# A nanobody against the toxin RelE

## The starting design

The starting design is a 125-residue nanobody that sets all three of its binding loops against RelE, the toxin of a bacterial addiction module. Every structure and binding effect described here is computed rather than measured.

Target sequence: MDLIDCGNDLILSDLKRLKKLKSLKEDLKKYFNYHQNQARNGGNLSCQIATNQGFKICKQRVGTSNPKMSPSEGCRLWFVITQDGYYVKCLLYSAKEEKKFPKRKCFDAVYCKLSEFLDR

Starting binder: QVQLVESGGGLVQAGGSLRLSCAASGRTDSIGIMGWFRQAPGKEREFVAAIILFNGRAYYADSVKGRFTISRDNAKNTVYLQMNSLKPEDTAVYYCAALGLVAVRRLRPEAARYWGQGTQVTVSS

Residues are numbered sequentially along each chain, without antibody numbering.

In the binder's CDR1, Asp29 forms a backbone hydrogen bond with target Gly54, and Ser30 rests on target Gln83. CDR2 faces a target helix: binder Phe54 lies against the target's Phe55, Tyr111, Leu114 and Leu118, while binder Asn55 bonds to target Ser115, and binder Arg57 and Tyr59 to target Asp119. From CDR3, Leu101 meets the target's Phe55, Thr82 and Leu118, Arg105 reaches the target's last residue, and Arg113 pairs with target Asp84.

Replacements are always in the binder. Each variant is made from the reference, the best design so far, and compared with it.

## Around the rim of the interface

Q: Asp29 bonds to the backbone of target Gly54, Ile52 touches target Leu118, and Arg57 forms a salt bridge with target Asp119. Do Asp29His, Ile52Tyr and Arg57His together disrupt association?

A: Yes, association is predicted to be severely disrupted, and no reliable binding arrangement emerges. Histidine is shorter than arginine and mostly neutral, and tyrosine may crowd position 52, but the effects cannot be separated.

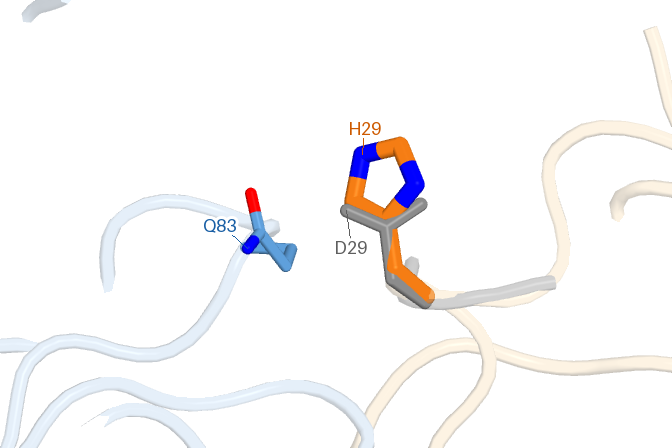
Asp29His near target Gln83, overlaid on the reference pose, with the old side chain gray, the new one orange and target residues blue. Throughout, dashed lines are the polar contacts of just the one model drawn; the description keeps to bonds found in a majority of the models.

Q: Arg113 forms a salt bridge with target Asp84. Is Arg113Ala positive, negative or null for affinity?

A: Positive, by prediction, and this variant becomes the reference. Ala113 makes no lasting contact, but binder Val102 now bonds through its backbone to target Asp84 and leans on target Tyr86. Binder Arg105 gains a bond to the backbone of target Phe117, while binder Val104 loses its backbone bond to target Leu118. Giving up the salt bridge may let CDR3 settle more favorably.

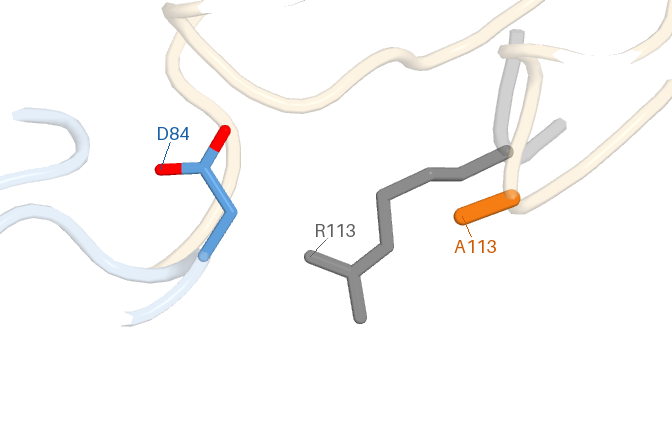
Arg113Ala beside target Asp84.

Q: Arg57 pairs with target Asp119, Gly100 grazes target Asp84, and Arg105 lies against the target's Phe117 and Arg120. Does a variant with Arg57Tyr, Gly100Ala and Arg105Phe bind more tightly than the reference?

A: No, it is predicted to bind far less tightly, and its placement is uncertain. Aromatic rings cannot reproduce the arginines' charged interactions, and alanine restricts a backbone that glycine leaves flexible. Any of these could contribute.

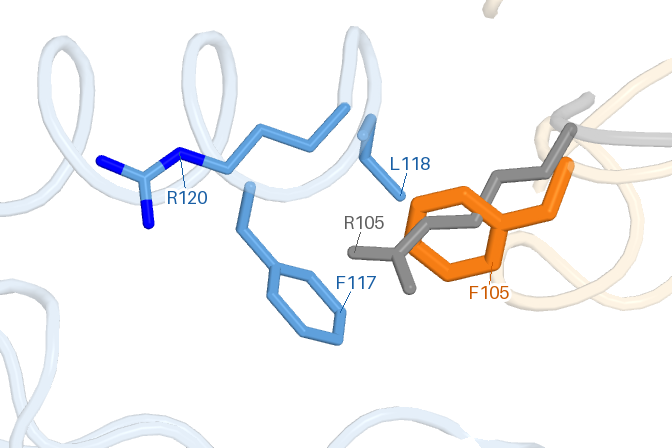
Arg105Phe overlaid on the reference pose, with target Phe117, Leu118 and Arg120.

Q: Ile31 and Gly32 lightly touch the target's Gln53 and Gly54, as Gly100 does target Asp84. Do Ile31Phe, Gly32Arg and Gly100His disrupt association?

A: Yes, the predicted disruption is large, leaving no dependable model of the complex. Every replacement adds bulk, so crowding is a plausible cause, though no one position can be blamed.

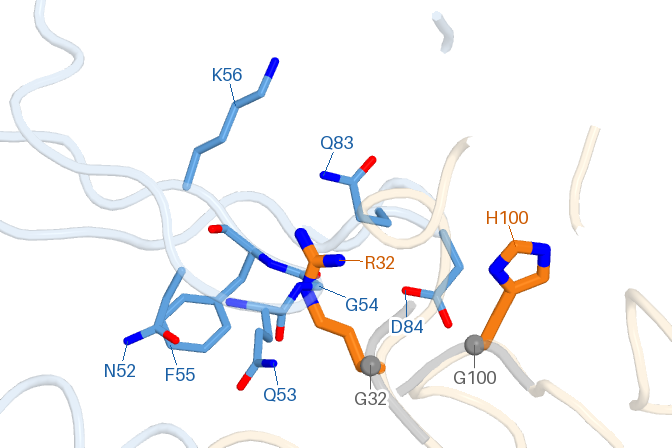
Gly32Arg and Gly100His overlaid on the reference pose, near target Gln53, Gly54, Gln83 and Asp84.

## CDR3 and the hydrophobic patch

Q: Val102 bonds through its backbone to target Asp84 and touches target Tyr86, Ala103 brushes that same aspartate, and Ala113 has no stable partner. How do Val102Gly, Ala103Ser and Ala113Lys rate for affinity: positive, negative or null?

A: Positive, most likely: the prediction improves, and all three are carried forward. Gly102 keeps the backbone bond but gives up the side-chain packing, Ser103 remains a marginal contact, and Lys113 finds no regular partner. These contacts do not explain the gain.

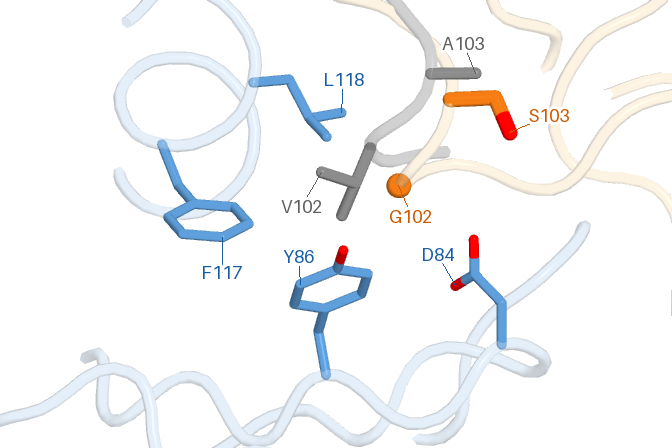
Val102Gly and Ala103Ser with target Asp84, Tyr86, Phe117 and Leu118.

Q: Leu101 nestles against the target's Phe55, Thr82 and Leu118. Does the Leu101Ile variant bind more tightly than the reference?

A: No, computed binding is much weaker, with no trustworthy pose. Isoleucine is similarly hydrophobic but branches nearer the backbone, which suggests that this site depends on leucine's shape.

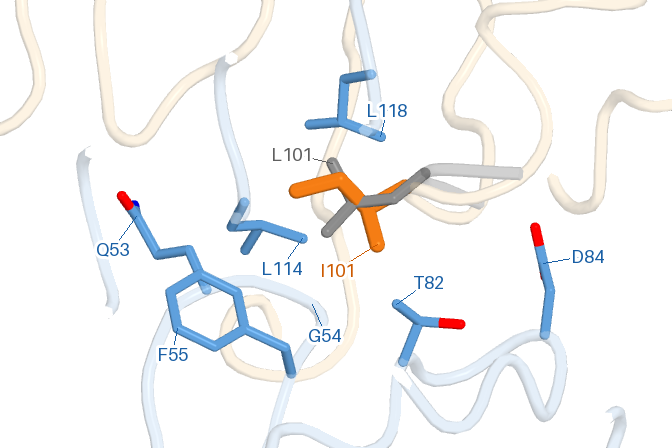
Leu101Ile among target Phe55, Thr82, Leu114 and Leu118.

Q: Ile33, in CDR1, has no persistent contact with the target. Does Ile33Val disrupt association?

A: Yes, in this reference it is predicted to do so strongly. Val33 makes no persistent contact either, yet the binder shifts and its Arg105 loses the bond to the backbone of target Arg120. The effect is presumably indirect, perhaps through how the surrounding binder residues support the loops.

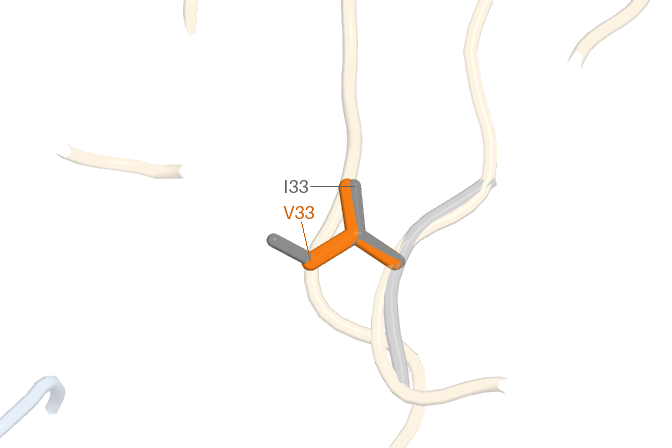
Ile33Val, with the old binder laid onto the new pose and no target residue near enough to draw.

Q: Ile52 rests against target Leu118. Is Ile52Leu positive, negative or null for affinity?

A: Strongly negative, in the prediction. Leu52 makes only glancing contact with target Leu118. Moving the branch point probably spoils a close fit, so here too the isomers are not interchangeable.

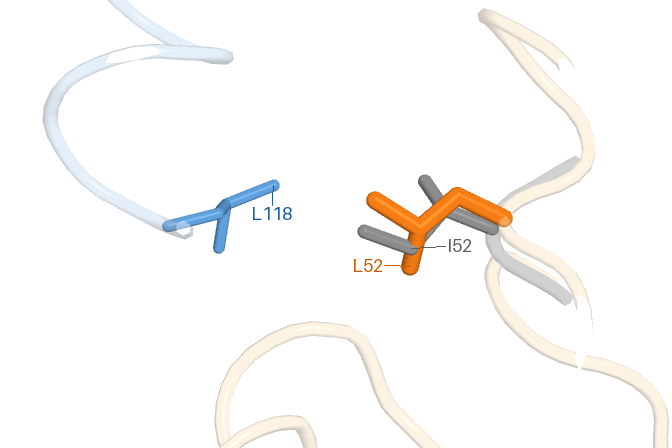
Ile52Leu beside target Leu118.

Q: With Leu101 normally covering the target's Phe55, Thr82 and Leu118, does the Leu101Asp variant bind more tightly than the reference?

A: No, it is expected to bind less tightly, though the loss is smaller than with isoleucine. Asp101 hydrogen-bonds to the target's Thr82, Gln83 and Asp84, but leaves the hydrophobic residues and brings its negative charge close to that of Asp84. Other contacts rearrange: binder Gly32 gains a bond to target Gln83, while binder Phe54 loses target Leu118, and the bonds from binder Ile31 and Asn74 to target Gly54 and Gln53 disappear. The new polar contacts apparently cannot repay the lost packing and the charge repulsion.

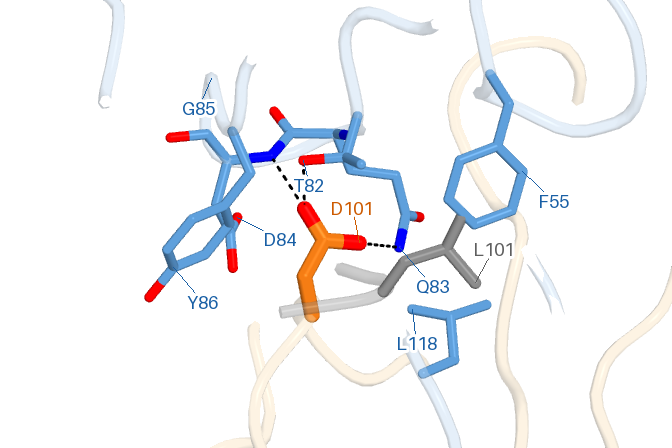
Leu101Asp with target Phe55, Thr82, Gln83, Asp84, Tyr86 and Leu118.

Q: Gly102 bonds through its backbone to target Asp84. Does Gly102Arg disrupt association?

A: Yes, modelled association suffers badly, and the binder has no convincing placement. A nearby aspartate does not guarantee a salt bridge. Since valine and glycine both fit here, arginine's length or charge is the likely problem.

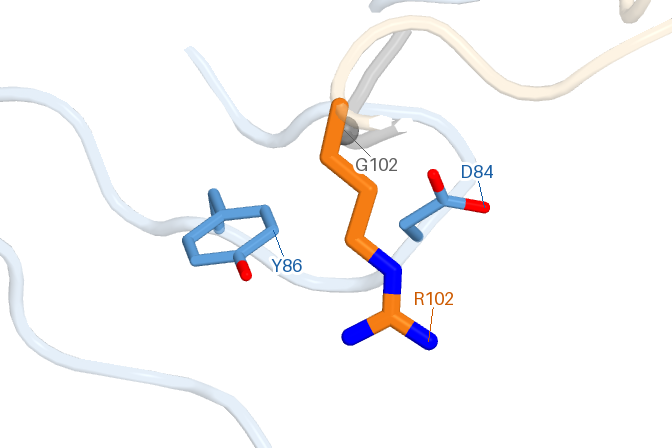
Gly102Arg near target Asp84 and Tyr86.

Q: Ile52 makes a nonpolar contact with target Leu118. How does Ile52Glu rate for affinity: positive, negative or null?

A: Negative, most likely, with a large predicted loss and no credible pose. A carboxylate is costly to bury against leucine. Together with Ile52Leu, this suggests that both nonpolar character and shape matter here.

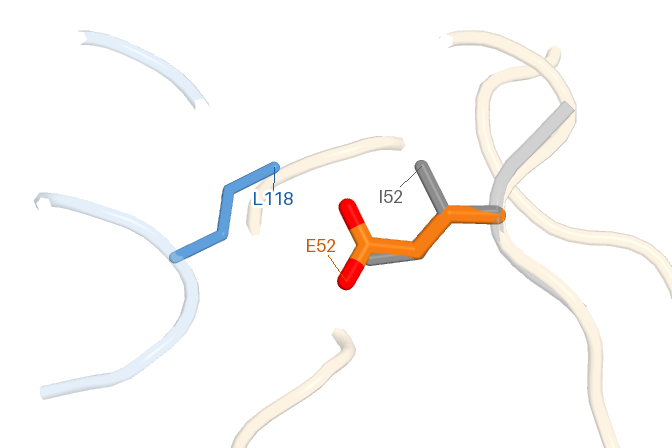
Ile52Glu overlaid on the reference pose, beside target Leu118.

Q: Ser103 only skims target Asp84. Does the Ser103Lys variant bind more tightly than the reference?

A: No, less tightly, according to the prediction. Lys103 reaches the target's Tyr86 and Phe117 and makes hydrogen bonds with its Asp84 and Phe117. However, binder Leu101 comes away from target Thr82, and binder Ile31 and Asn74 lose their bonds to target Gly54 and Gln53. The long side chain seems to gain local contacts by unsettling the rest.

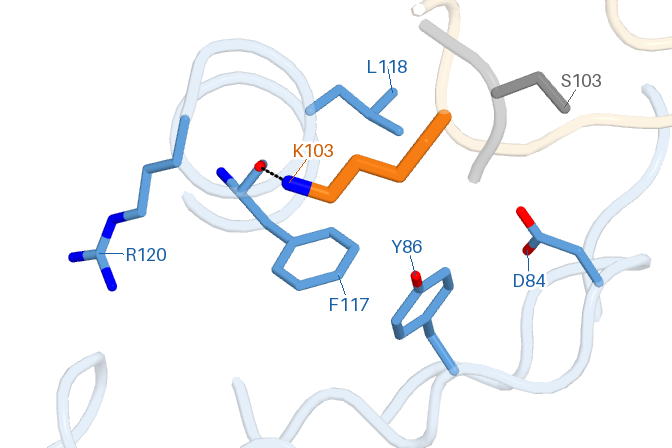
Ser103Lys with target Asp84, Tyr86 and Phe117.

## Across the binding loops

Q: Asp29 touches target Thr51 and bonds to the backbone of target Gly54, while Ile33 and Ala112 have no consistent target contact. Do Asp29Ser, Ile33Val and Ala112Val disrupt association?

A: No, association is predicted to be promoted, and this becomes the reference. Ser29 keeps the backbone bond and drops the contact with target Thr51, and neither valine engages the target steadily. Ile33Val is harmful alone, so its effect evidently depends on one or both companions, in a way the contacts do not reveal.

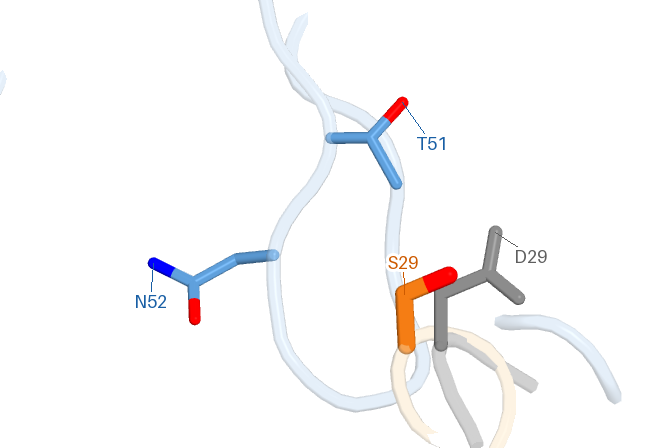
Asp29Ser near target Thr51 and Asn52.

Q: Binder Phe54 sits among the target's Phe55, Tyr111, Leu114, Ser115 and Leu118. Is Phe54Asn positive, negative or null for affinity?

A: Heavily negative, as computed, and the complex can no longer be modelled with confidence. A small polar amide probably cannot fill the largely hydrophobic hollow that the ring occupies.

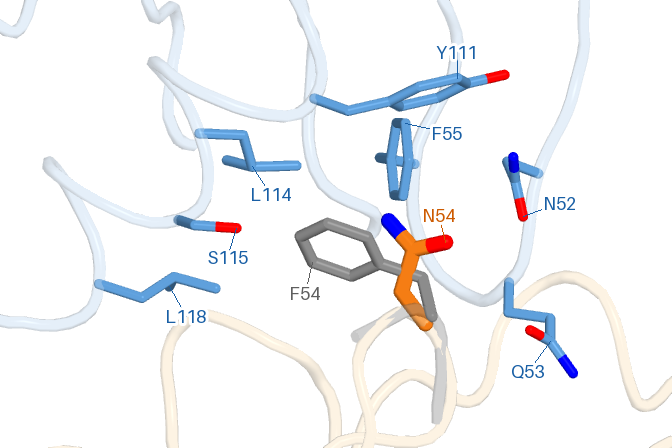
Phe54Asn overlaid on the reference pose, among target Phe55, Tyr111, Leu114, Ser115 and Leu118.

Q: Binder Phe54 and Leu101 both contact the target's Phe55 and Leu118, and binder Val104 just reaches the latter. Does a variant with Phe54Gly, Leu101Tyr and Val104Ala bind more tightly than the reference?

A: No, predicted binding is far weaker, with no well-defined pose. Losing the ring at 54 and reshaping 101 are both plausible causes, given the single replacements there, but their shares are unknown.

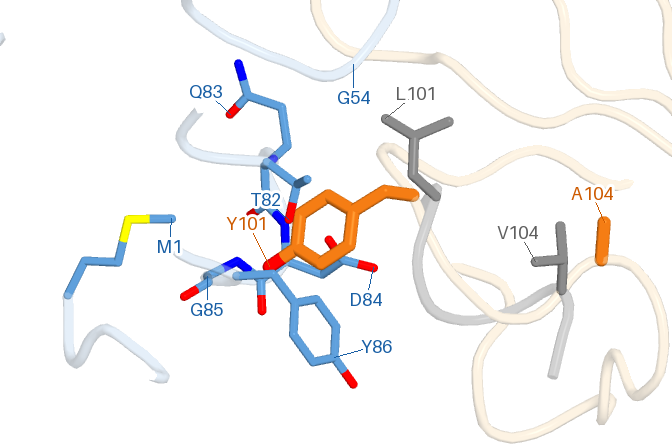
Leu101Tyr and Val104Ala overlaid on the reference pose, near target Thr82, Gln83, Asp84 and Tyr86.

Q: Ser30 rests on target Gln83, Arg57 pairs with target Asp119, and Gly100 lies at the edge of target Asp84. Do Ser30Thr, Arg57Asn and Gly100His disrupt association?

A: Yes, the prediction is much worse. All three new residues touch the target only faintly, the salt bridge is gone, and binder Leu101 loses its backbone bond to target Asp84. The missing charge and added bulk may both contribute.

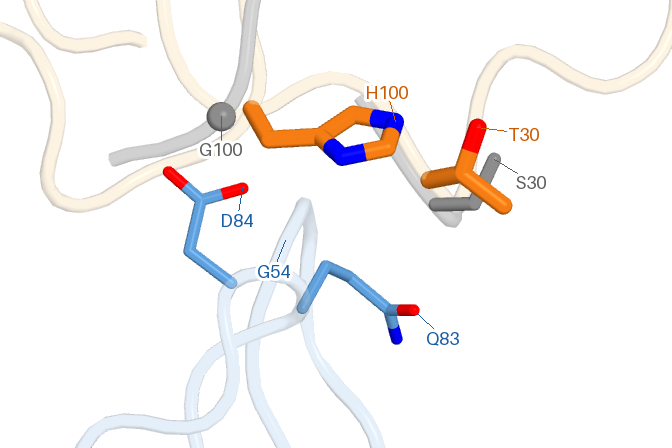
Ser30Thr and Gly100His with target Gly54, Gln83 and Asp84.

## What this target wants

The best design overall is the reference that arises from Asp29Ser, Ile33Val and Ala112Val. It also carries Val102Gly, Ala103Ser and, by way of alanine, Arg113Lys. It is predicted to bind far better than the start, with a confidently modelled interface.

Final binder: QVQLVESGGGLVQAGGSLRLSCAASGRTSSIGVMGWFRQAPGKEREFVAAIILFNGRAYYADSVKGRFTISRDNAKNTVYLQMNSLKPEDTAVYYCAALGLGSVRRLRPEAVKYWGQGTQVTVSS

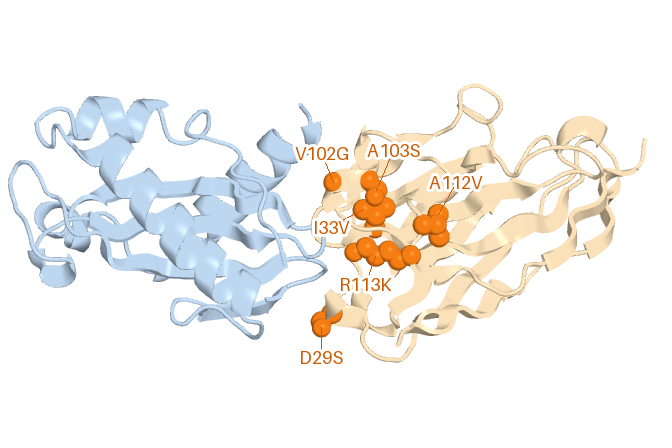
The final complex, with the target pale blue, the binder pale orange and side chains that differ from the start as orange spheres.

The predictions favor a closely fitted hydrophobic center, with binder Phe54 and Leu101 covering the target's Phe55 and Leu118. They also favor isoleucine at binder position 52. Polar replacements at these positions fare poorly, as do swaps between leucine and isoleucine.

Around that center, the favored design bonds binder Ser29 to target Gly54, binder Asn55 to target Ser115, and binder Asn74 to target Gln53. Binder Arg57 pairs with target Asp119, and binder Arg105 holds the backbone of target Phe117 and Arg120. Keeping these arginines and binder Gly100 looks prudent, although they are only replaced in combinations.

At target Asp84, the predictions favor backbone bonds from binder Leu101 and Gly102 over a salt bridge from position 113, with small residues at 102 and 103. They disfavor long basic side chains at 102 or 103, an acid at 101, and new contacts that come at the expense of the central fit.